# Swapping side chains on a nanobody for a PadR-like regulator

The starting design is a 120-residue nanobody that sits against its target mainly through two loops, CDR1 and CDR3. That target is a PadR-like family transcriptional regulator from Natronobacterium texcoconense.

Target sequence: MNGGRKSMNTDSRVRTLALAILEALDRFGTLSGRVLHARVEETIPEIHPSEYAEALQRVRTLELVEEIDAGYAWLYSLTNTGVVVLEKHRSDNDLGLC

Starting nanobody: QVQLQESGGGLVQPGGSLRLSCAASGLTLYFFPVSWYRQAPGKERELVATTSSGGGSTQYADSVKGRFTISRDNAKNTVSLQMNSLKPEDTAVYYCNLVIPVDGENLNYWGQGTQVTVSS

Structure prediction before any mutation:
């Protein structure tokens, strides 16, 4: 019971965080990791660090986001795939399908 | 780390052509504005050509308009400058410049430069 509910809630929260990451990068462009986290926090309060880390890893692994070593910080930027995925999500949401 | 490397410079006669290339590692150039600058001895570095993020627009200095063409090759992660009808006045070190707008501020990367010499 707890494992099943936690798994569903955790996966839903991770997906919500992943979408918020894409939205922040679409809205604000390339962001450092610290600023990206702060921007996501503006829309999703009380972020669980392990869920955020998983969300960020998910979007990186799916190649929706590019991680850039600027030397002083890691930077994050949407890929072409990330833009397409986000636009599809917005389209489905506008139609009430999400 | 982000690095840029120019290539394609050399010695050419007036009226000749050269193609410069700027190869990037550590990021995808497509998403960021890229420019070519040049600096002749004793002069300040000047803008030659710019391509916008995604390649939707280009701009050229008046002195090169109609002779130079900036282009992107996304598969190779490069930006090129085709230089035709070269004149002695085009003699300079040519630099690739990458601008990354990060957290609302511009971060600039420069290559080491490639020498172009136009002489008889």
């Amino acid at each position: 019971m707890n494992g099943g509910r936690k798994s569903m809630n955790t996966d839903s929260r991770v997906r919500t965080l992943a979408l918020a990451i894409l939205e922040a990068l679409d809205r604000f462009g390339t962001l450092s990791g610290r600023v990206l986290h702060a921007r996501v926090e503006e829309t999703i309060p009380e972020i669980h660090p392990s869920e955020y880390a998983e969300a960020l890893q998910r979007v990186r692994t799916l190649e929706l986001v590019e991680e850039i070593d600027a030397g002083y910080a890691w930077l994050y930027s949407l890929t072409n795939t990330g833009v397409v995925v986000l636009e599809k999500h917005r389209s489905d949401n506008d139609l009430g399908l999400c | 780390q982000v690095q840029l490397q120019e290539s394609g410079g050399g010695l050419v006669q007036p009226g000749g052509s050269l193609r410069l290339s700027c190869a990037a590692s550590g990021l995808t150039l497509y998403f960021f504005p890229v420019s070519w600058y040049r600096q002749a001895p004793g002069k300040e570095r000047e803008l030659v050509a710019t391509t916008s993020s995604g390649g939707g627009s280009t701009q050229y200095a008046d002195s090169v308009k109609g002779r130079f063409t900036i282009s992107r090759d996304n598969a190779k992660n490069t930006v090129s400058l085709q230089m035709n009808s070269l004149k002695p006045e085009d003699t300079a070190v040519y630099y690739c410049n990458l601008v990354i707008p990060v957290d609302g501020e511009n971060l600039n990367y420069w290559g080491q430069g490639t020498q172009v010499t136009v002489s008889s």

All structures and outcomes here come from computation, not from experiment. Numbering runs sequentially along each chain and follows no antibody scheme.

In CDR1, L27 and F32 rest against the target's strand residue I68, T28 hydrogen-bonds to target E66, and F31 lies against target T79 and N80. In CDR3, I100, V102 and L107 meet target T30, L75 and Y72, respectively, while D103 hydrogen-bonds to target T30 and S32 and touches V35. Framework residue V2 pairs backbone to backbone with target D69.

Each variant is built from, and compared with, the best design so far: the incumbent. All swaps are in the nanobody.

## I100T and D103V

What happens with threonine and valine in CDR3?

Result: The pair is predicted to be very harmful. The variant has no reliable placement on the target. Valine cannot make D103's side-chain hydrogen bonds to target S32, and threonine offers target T30 less nonpolar surface, so either swap could be responsible.

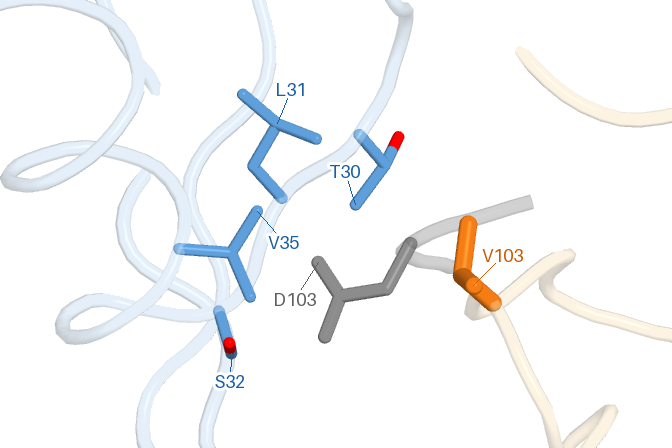
D103V laid onto the earlier pose near target T30, L31, S32 and V35, with the old side chain gray, the new one orange and target residues blue. These views use one predicted model apiece and draw its polar contacts as dashes; some don't hold up in repeat predictions, and the text doesn't count them.

## G26K

How does lysine fare in place of a CDR1 glycine?

Result: The variant is predicted to bind worse. G26 only grazes target E66 and I68, and lysine only grazes I68 and D69, forming no salt bridge. The loop may prefer glycine's flexibility.

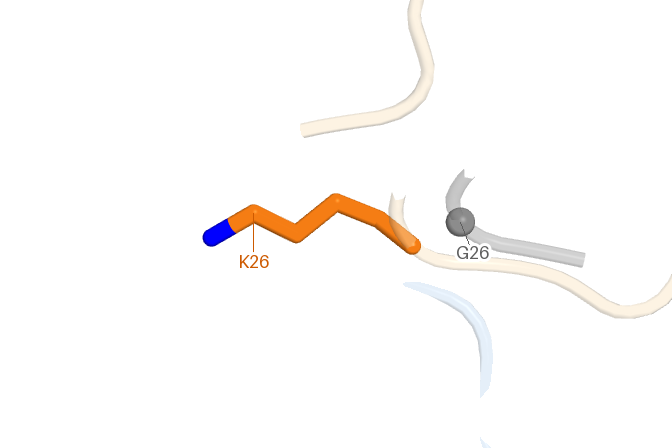
G26K, with no target residue close enough to be drawn.

## F31Y and N108H

What comes of a hydroxyl in CDR1 and a histidine in CDR3?

Result: These swaps are expected to enhance affinity, and both carry forward. Y31 keeps the ring's contact with target T79 and N80 and adds a hydrogen bond to the N80 backbone. Position 108 has no steady contact before or after. The new bond is a plausible cause, though neither swap is tested alone.

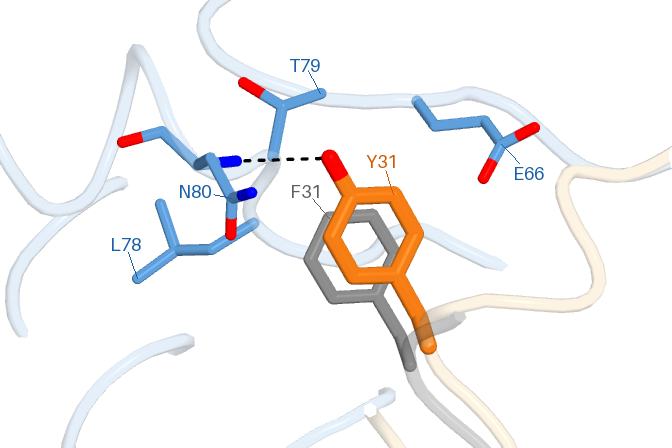
F31Y beside target E66, L78, T79 and N80.

## F32M and V102L

Can one nonpolar side chain stand in for another in each loop?

Result: The combination is computed to be strongly unfavorable. No dependable pose emerges. Methionine replaces a rigid ring against target I68 with a flexible chain, and leucine adds bulk beside target L75. Shape may matter at either site.

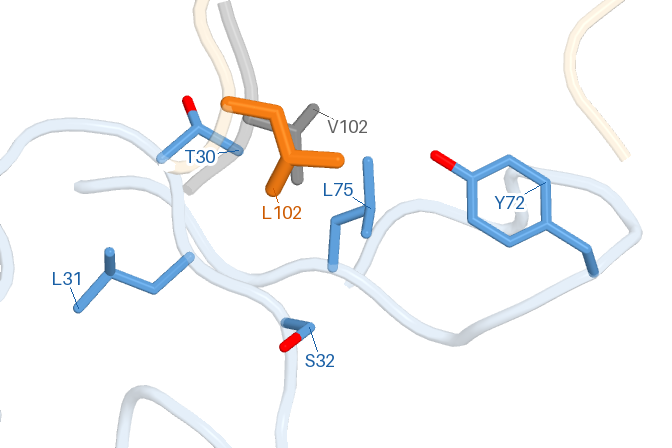
V102L among target T30, L31, S32, Y72 and L75.

## L27Y and Y31R

How does CDR1 respond to a new ring and a positive charge?

Result: Affinity is expected to fall sharply. Y27 still meets target I68. R31 trades the T79 and N80 contacts for a salt bridge with target E66 and hydrogen bonds to S77 and the L78 backbone. Meanwhile, the nanobody's T28 loses its bonds to E66 and F32 leaves I68, suggesting that the new interactions come at the expense of the loop's fit.

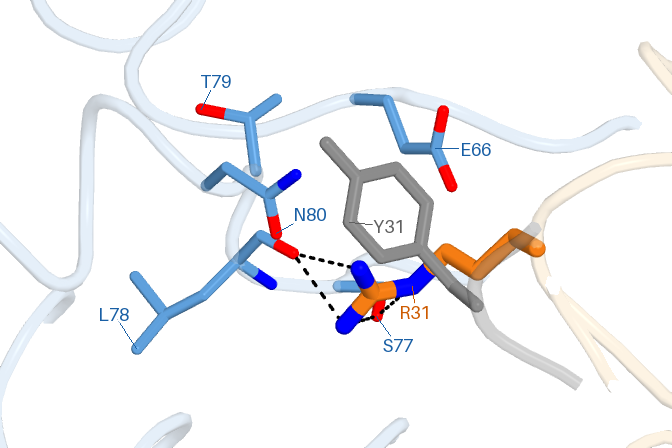
Y31R with target E66, S77, L78, T79 and N80.

## T28S and I100R

What about serine in CDR1 with arginine in CDR3?

Result: This variant is predicted to bind far worse. Its position on the target is uncertain. Serine keeps the hydroxyl that could bond to target E66 but lacks threonine's methyl, while arginine brings length and charge to the nonpolar contact with target T30. Their effects cannot be separated.

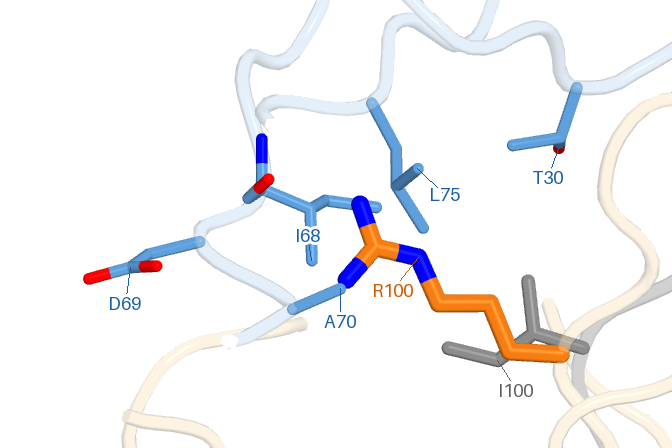
I100R laid onto the earlier pose, with target T30, I68, D69, A70 and L75.

## N106E and Y109I

What do glutamate and isoleucine do late in CDR3?

Result: Together they are predicted to be helpful, and both join the incumbent. Position 106 makes no lasting contact in either form. I109 gives up tyrosine's hydrogen bond to the target's A70 backbone, and the nanobody's Q1 now settles against A70. Removing the ring may make room for the N-terminus.

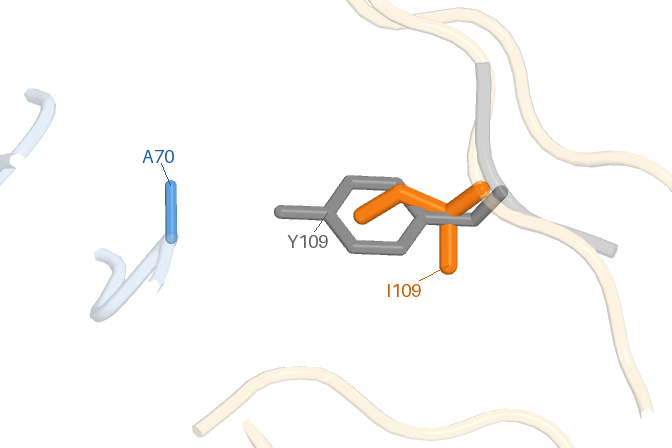
Y109I next to target A70.

## L27V and D103E

What follows from shortening one side chain and lengthening another?

Result: The pair is computed to be highly unfavorable. V27 stays against target I68. E103 retains a hydrogen bond to target S32 and contact with V35, but loses the bonds to the T30 and S32 backbones. The nanobody's Q1 also leaves target D69. Glutamate's extra carbon may push CDR3 out of position.

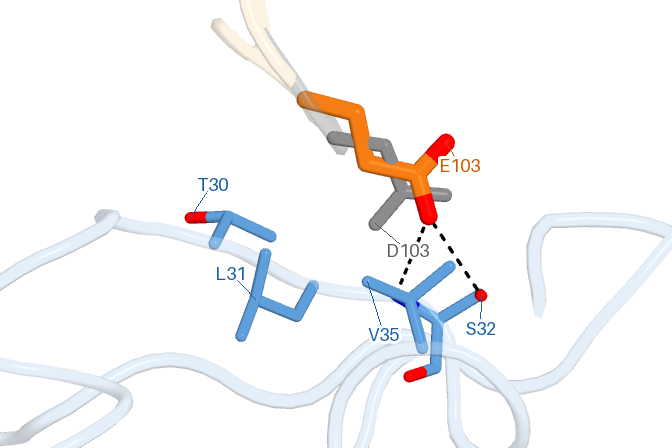
D103E near target T30, L31, S32 and V35.

## F32A and L107Y

What if CDR1 gives up a ring and CDR3 gains one?

Result: The swaps are expected to reduce affinity greatly. The complex cannot be modelled with confidence. Alanine removes most of the side chain that covers target I68, and tyrosine may crowd target Y72, where leucine fits.

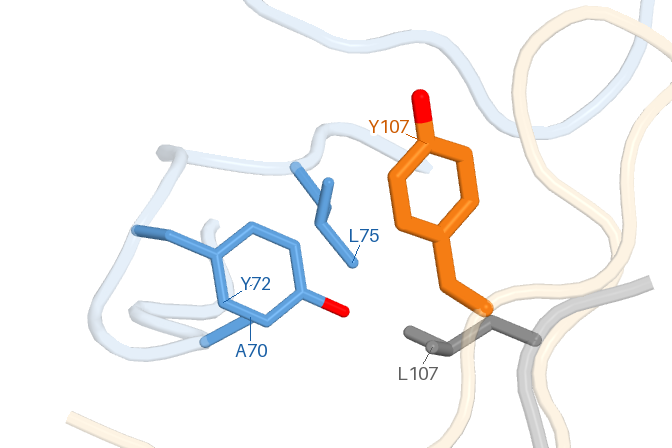
L107Y with target A70, Y72 and L75.

## T28N and Y31H

How do asparagine and histidine behave in CDR1?

Result: They are predicted to be very harmful. N28 keeps the backbone hydrogen bond to target E66 but loses the side-chain one. H31 only brushes target E66, T79 and N80, perhaps being too short to match tyrosine's reach to the N80 backbone. The nanobody's Q1 also loses target A70.

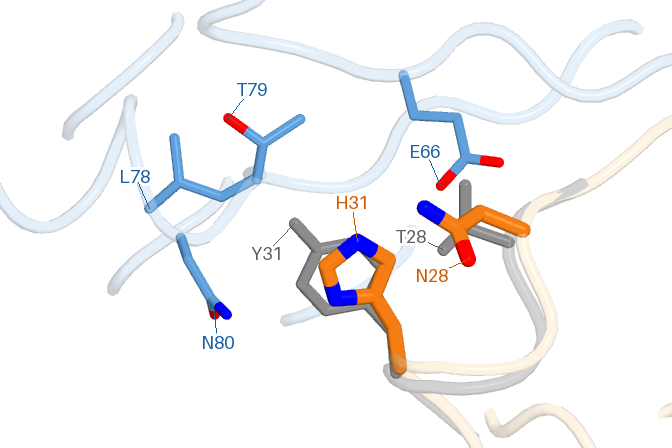
Y31H and T28N beside target E66, L78, T79 and N80.

## L27Y and Y30F

What is the effect of tyrosine at 27 and phenylalanine at 30?

Result: Predicted binding is much worse. Y27 still touches target I68, and position 30 skims target N80 as before. However, the nanobody's F32 loses I68, Y31 no longer rests against N80, and Q1 leaves target A70. Both variants with Y27 displace F32, hinting that this ring crowds its neighbor.

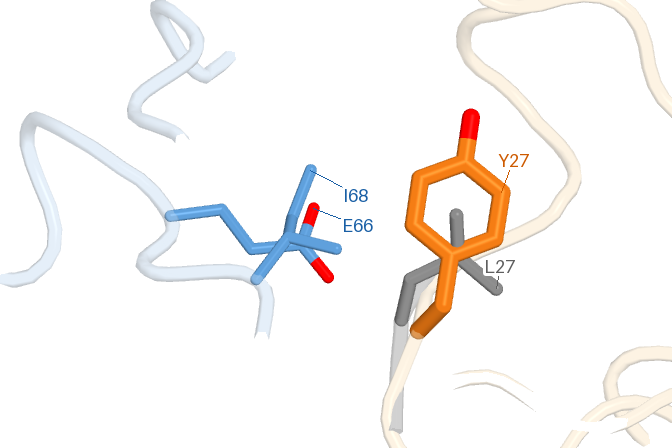
L27Y near target E66 and I68.

## T28N and I109Y

How does asparagine at 28 fare with tyrosine back at 109?

Result: This combination is computed to be strongly unfavorable. N28 again holds target E66 through its backbone alone. Y109 regains its bond to the target's A70 backbone while the nanobody's Q1 loses A70, consistent with the two competing for that spot.

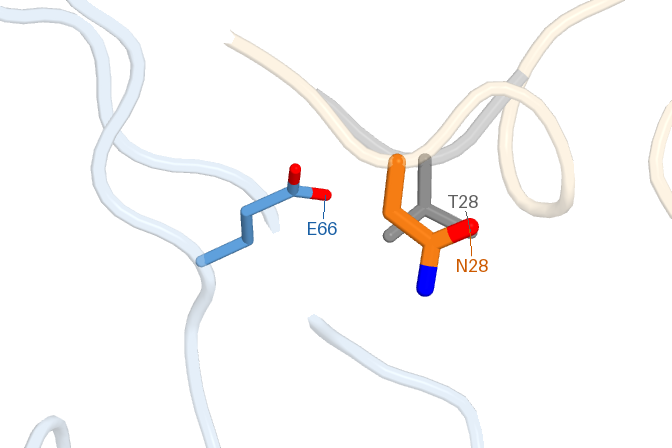
T28N beside target E66.

## P101K

What does lysine do in place of the CDR3 proline?

Result: A large drop in affinity is expected. P101 makes only glancing contact with target T30, yet the variant has no trustworthy pose. The contacts do not explain why.

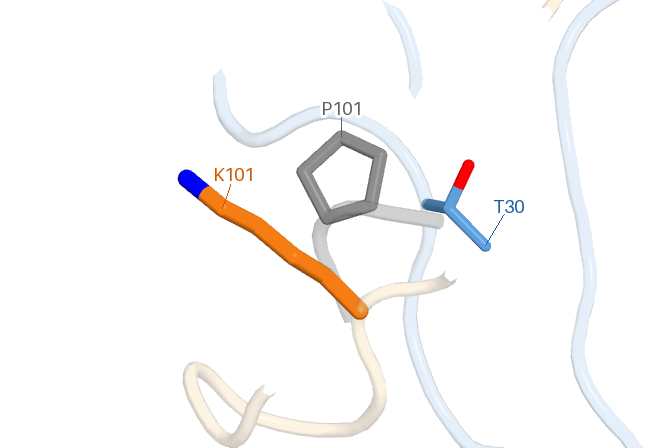
P101K laid onto the earlier pose, near target T30.

## L27F

How does phenylalanine at 27 fare on its own?

Result: The swap is predicted to be harmful. F27 meets target I68 as leucine does, but the nanobody's Q1 loses target D69. The larger side chain may nudge the nearby N-terminus.

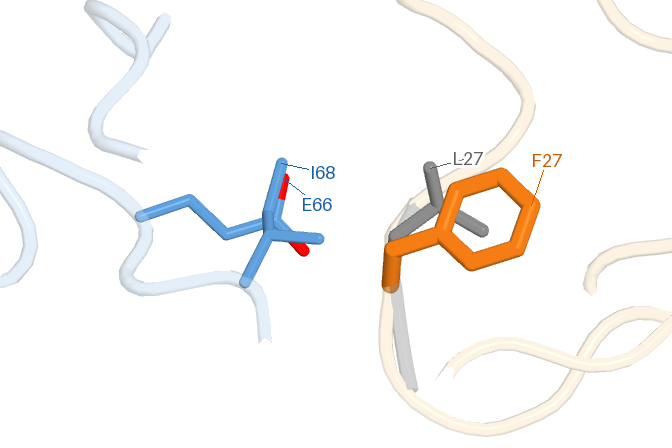
L27F with target E66 and I68.

## L27W and D103Q

What about tryptophan in CDR1 and glutamine in CDR3?

Result: The variant is predicted to bind far worse. It finds no convincing position on the target. Tryptophan adds considerable bulk beside target I68, while glutamine lengthens and neutralizes the side chain that bonds to target S32. Either could disrupt the fit.

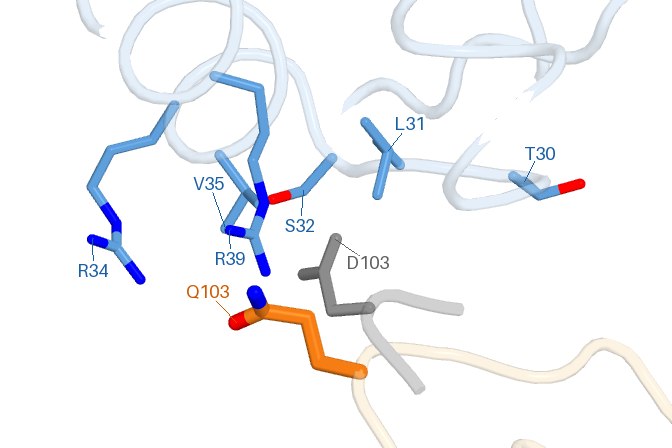
D103Q laid onto the earlier pose, with target T30, L31, S32, R34, V35 and R39.

## P101R

What does arginine do in place of the CDR3 proline?

Result: This swap is computed to be favorable, and it carries forward. Like proline, R101 only grazes target T30, so the contacts offer no explanation. Given lysine's outcome, neither positive charge nor the removal of proline is enough to account for it.

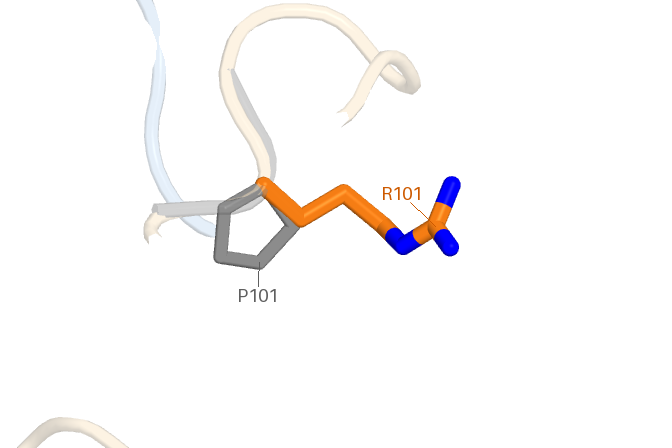
P101R, with no target residue near enough to be drawn.

## L27G

What happens with no side chain at 27?

Result: Glycine is predicted to be very harmful. No reliable pose remains, probably because the swap removes leucine's contact with target I68 and loosens CDR1.

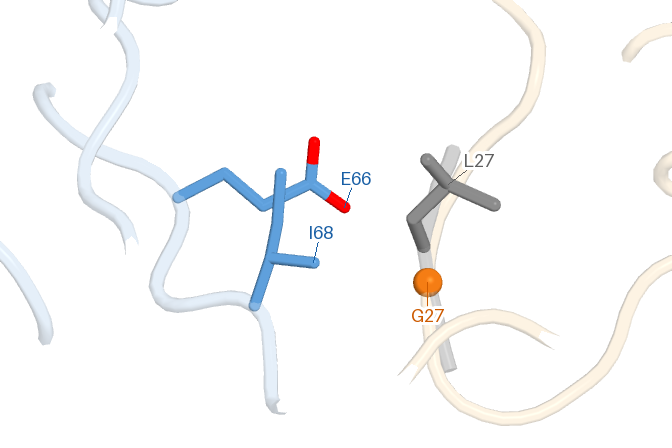
L27G laid onto the earlier pose, near target E66 and I68.

## L27V

How does valine at 27 fare on its own?

Result: Valine is expected to enhance affinity, and it is kept. It preserves the contact with target I68 using less bulk, which may suit the space shared with the nanobody's F32. This points to D103E as the likelier problem in the earlier pair, although that variant also lacked R101.

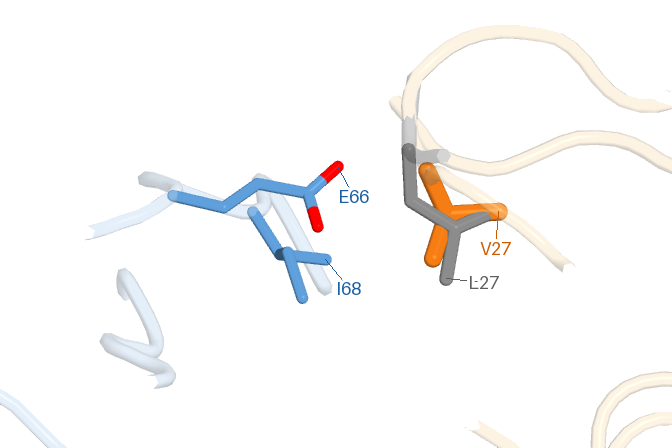
L27V beside target E66 and I68.

## The final design

The best design overall carries L27V, F31Y, P101R, N106E, N108H and Y109I. It is predicted to bind far better than the start, with a confidently modelled interface.

Final nanobody: QVQLQESGGGLVQPGGSLRLSCAASGVTLYYFPVSWYRQAPGKERELVATTSSGGGSTQYADSVKGRFTISRDNAKNTVSLQMNSLKPEDTAVYYCNLVIRVDGEELHIWGQGTQVTVSS

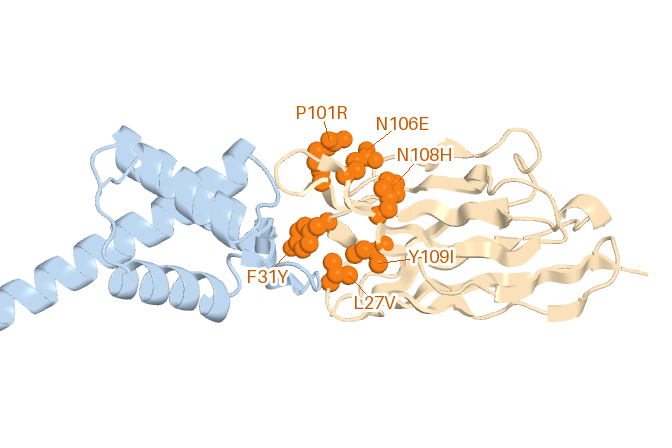
The whole final complex, with the target pale blue, the nanobody pale orange and side chains that differ from the start as orange spheres.

## What this target wants from a binder

In CDR1, the predictions favor a compact nonpolar side chain at 27, with valine ahead of leucine, and phenylalanine at 32, both against target I68. They favor threonine at 28 to bond with target E66, and tyrosine at 31 to cover target T79 and N80 and reach the N80 backbone.

In CDR3, they favor the short aspartate at 103 for the hydrogen bonds at target T30 and S32, and nonpolar I100, V102 and L107 against target T30, L75 and Y72. Apart from position 27, the evidence for all these choices comes from paired swaps, so each is less certain individually. Arginine is preferred at 101 for unclear reasons. At the N-terminus, V2 pairs with target D69, and Q1 lies along target D69, A70 and G71, possibly helped by the absence of a ring at 109.

The predictions argue against aromatic rings or glycine at 27, lysine at 26 or 101, longer side chains at 103, and new polar contacts that come at the cost of the existing fit around target E66 and I68.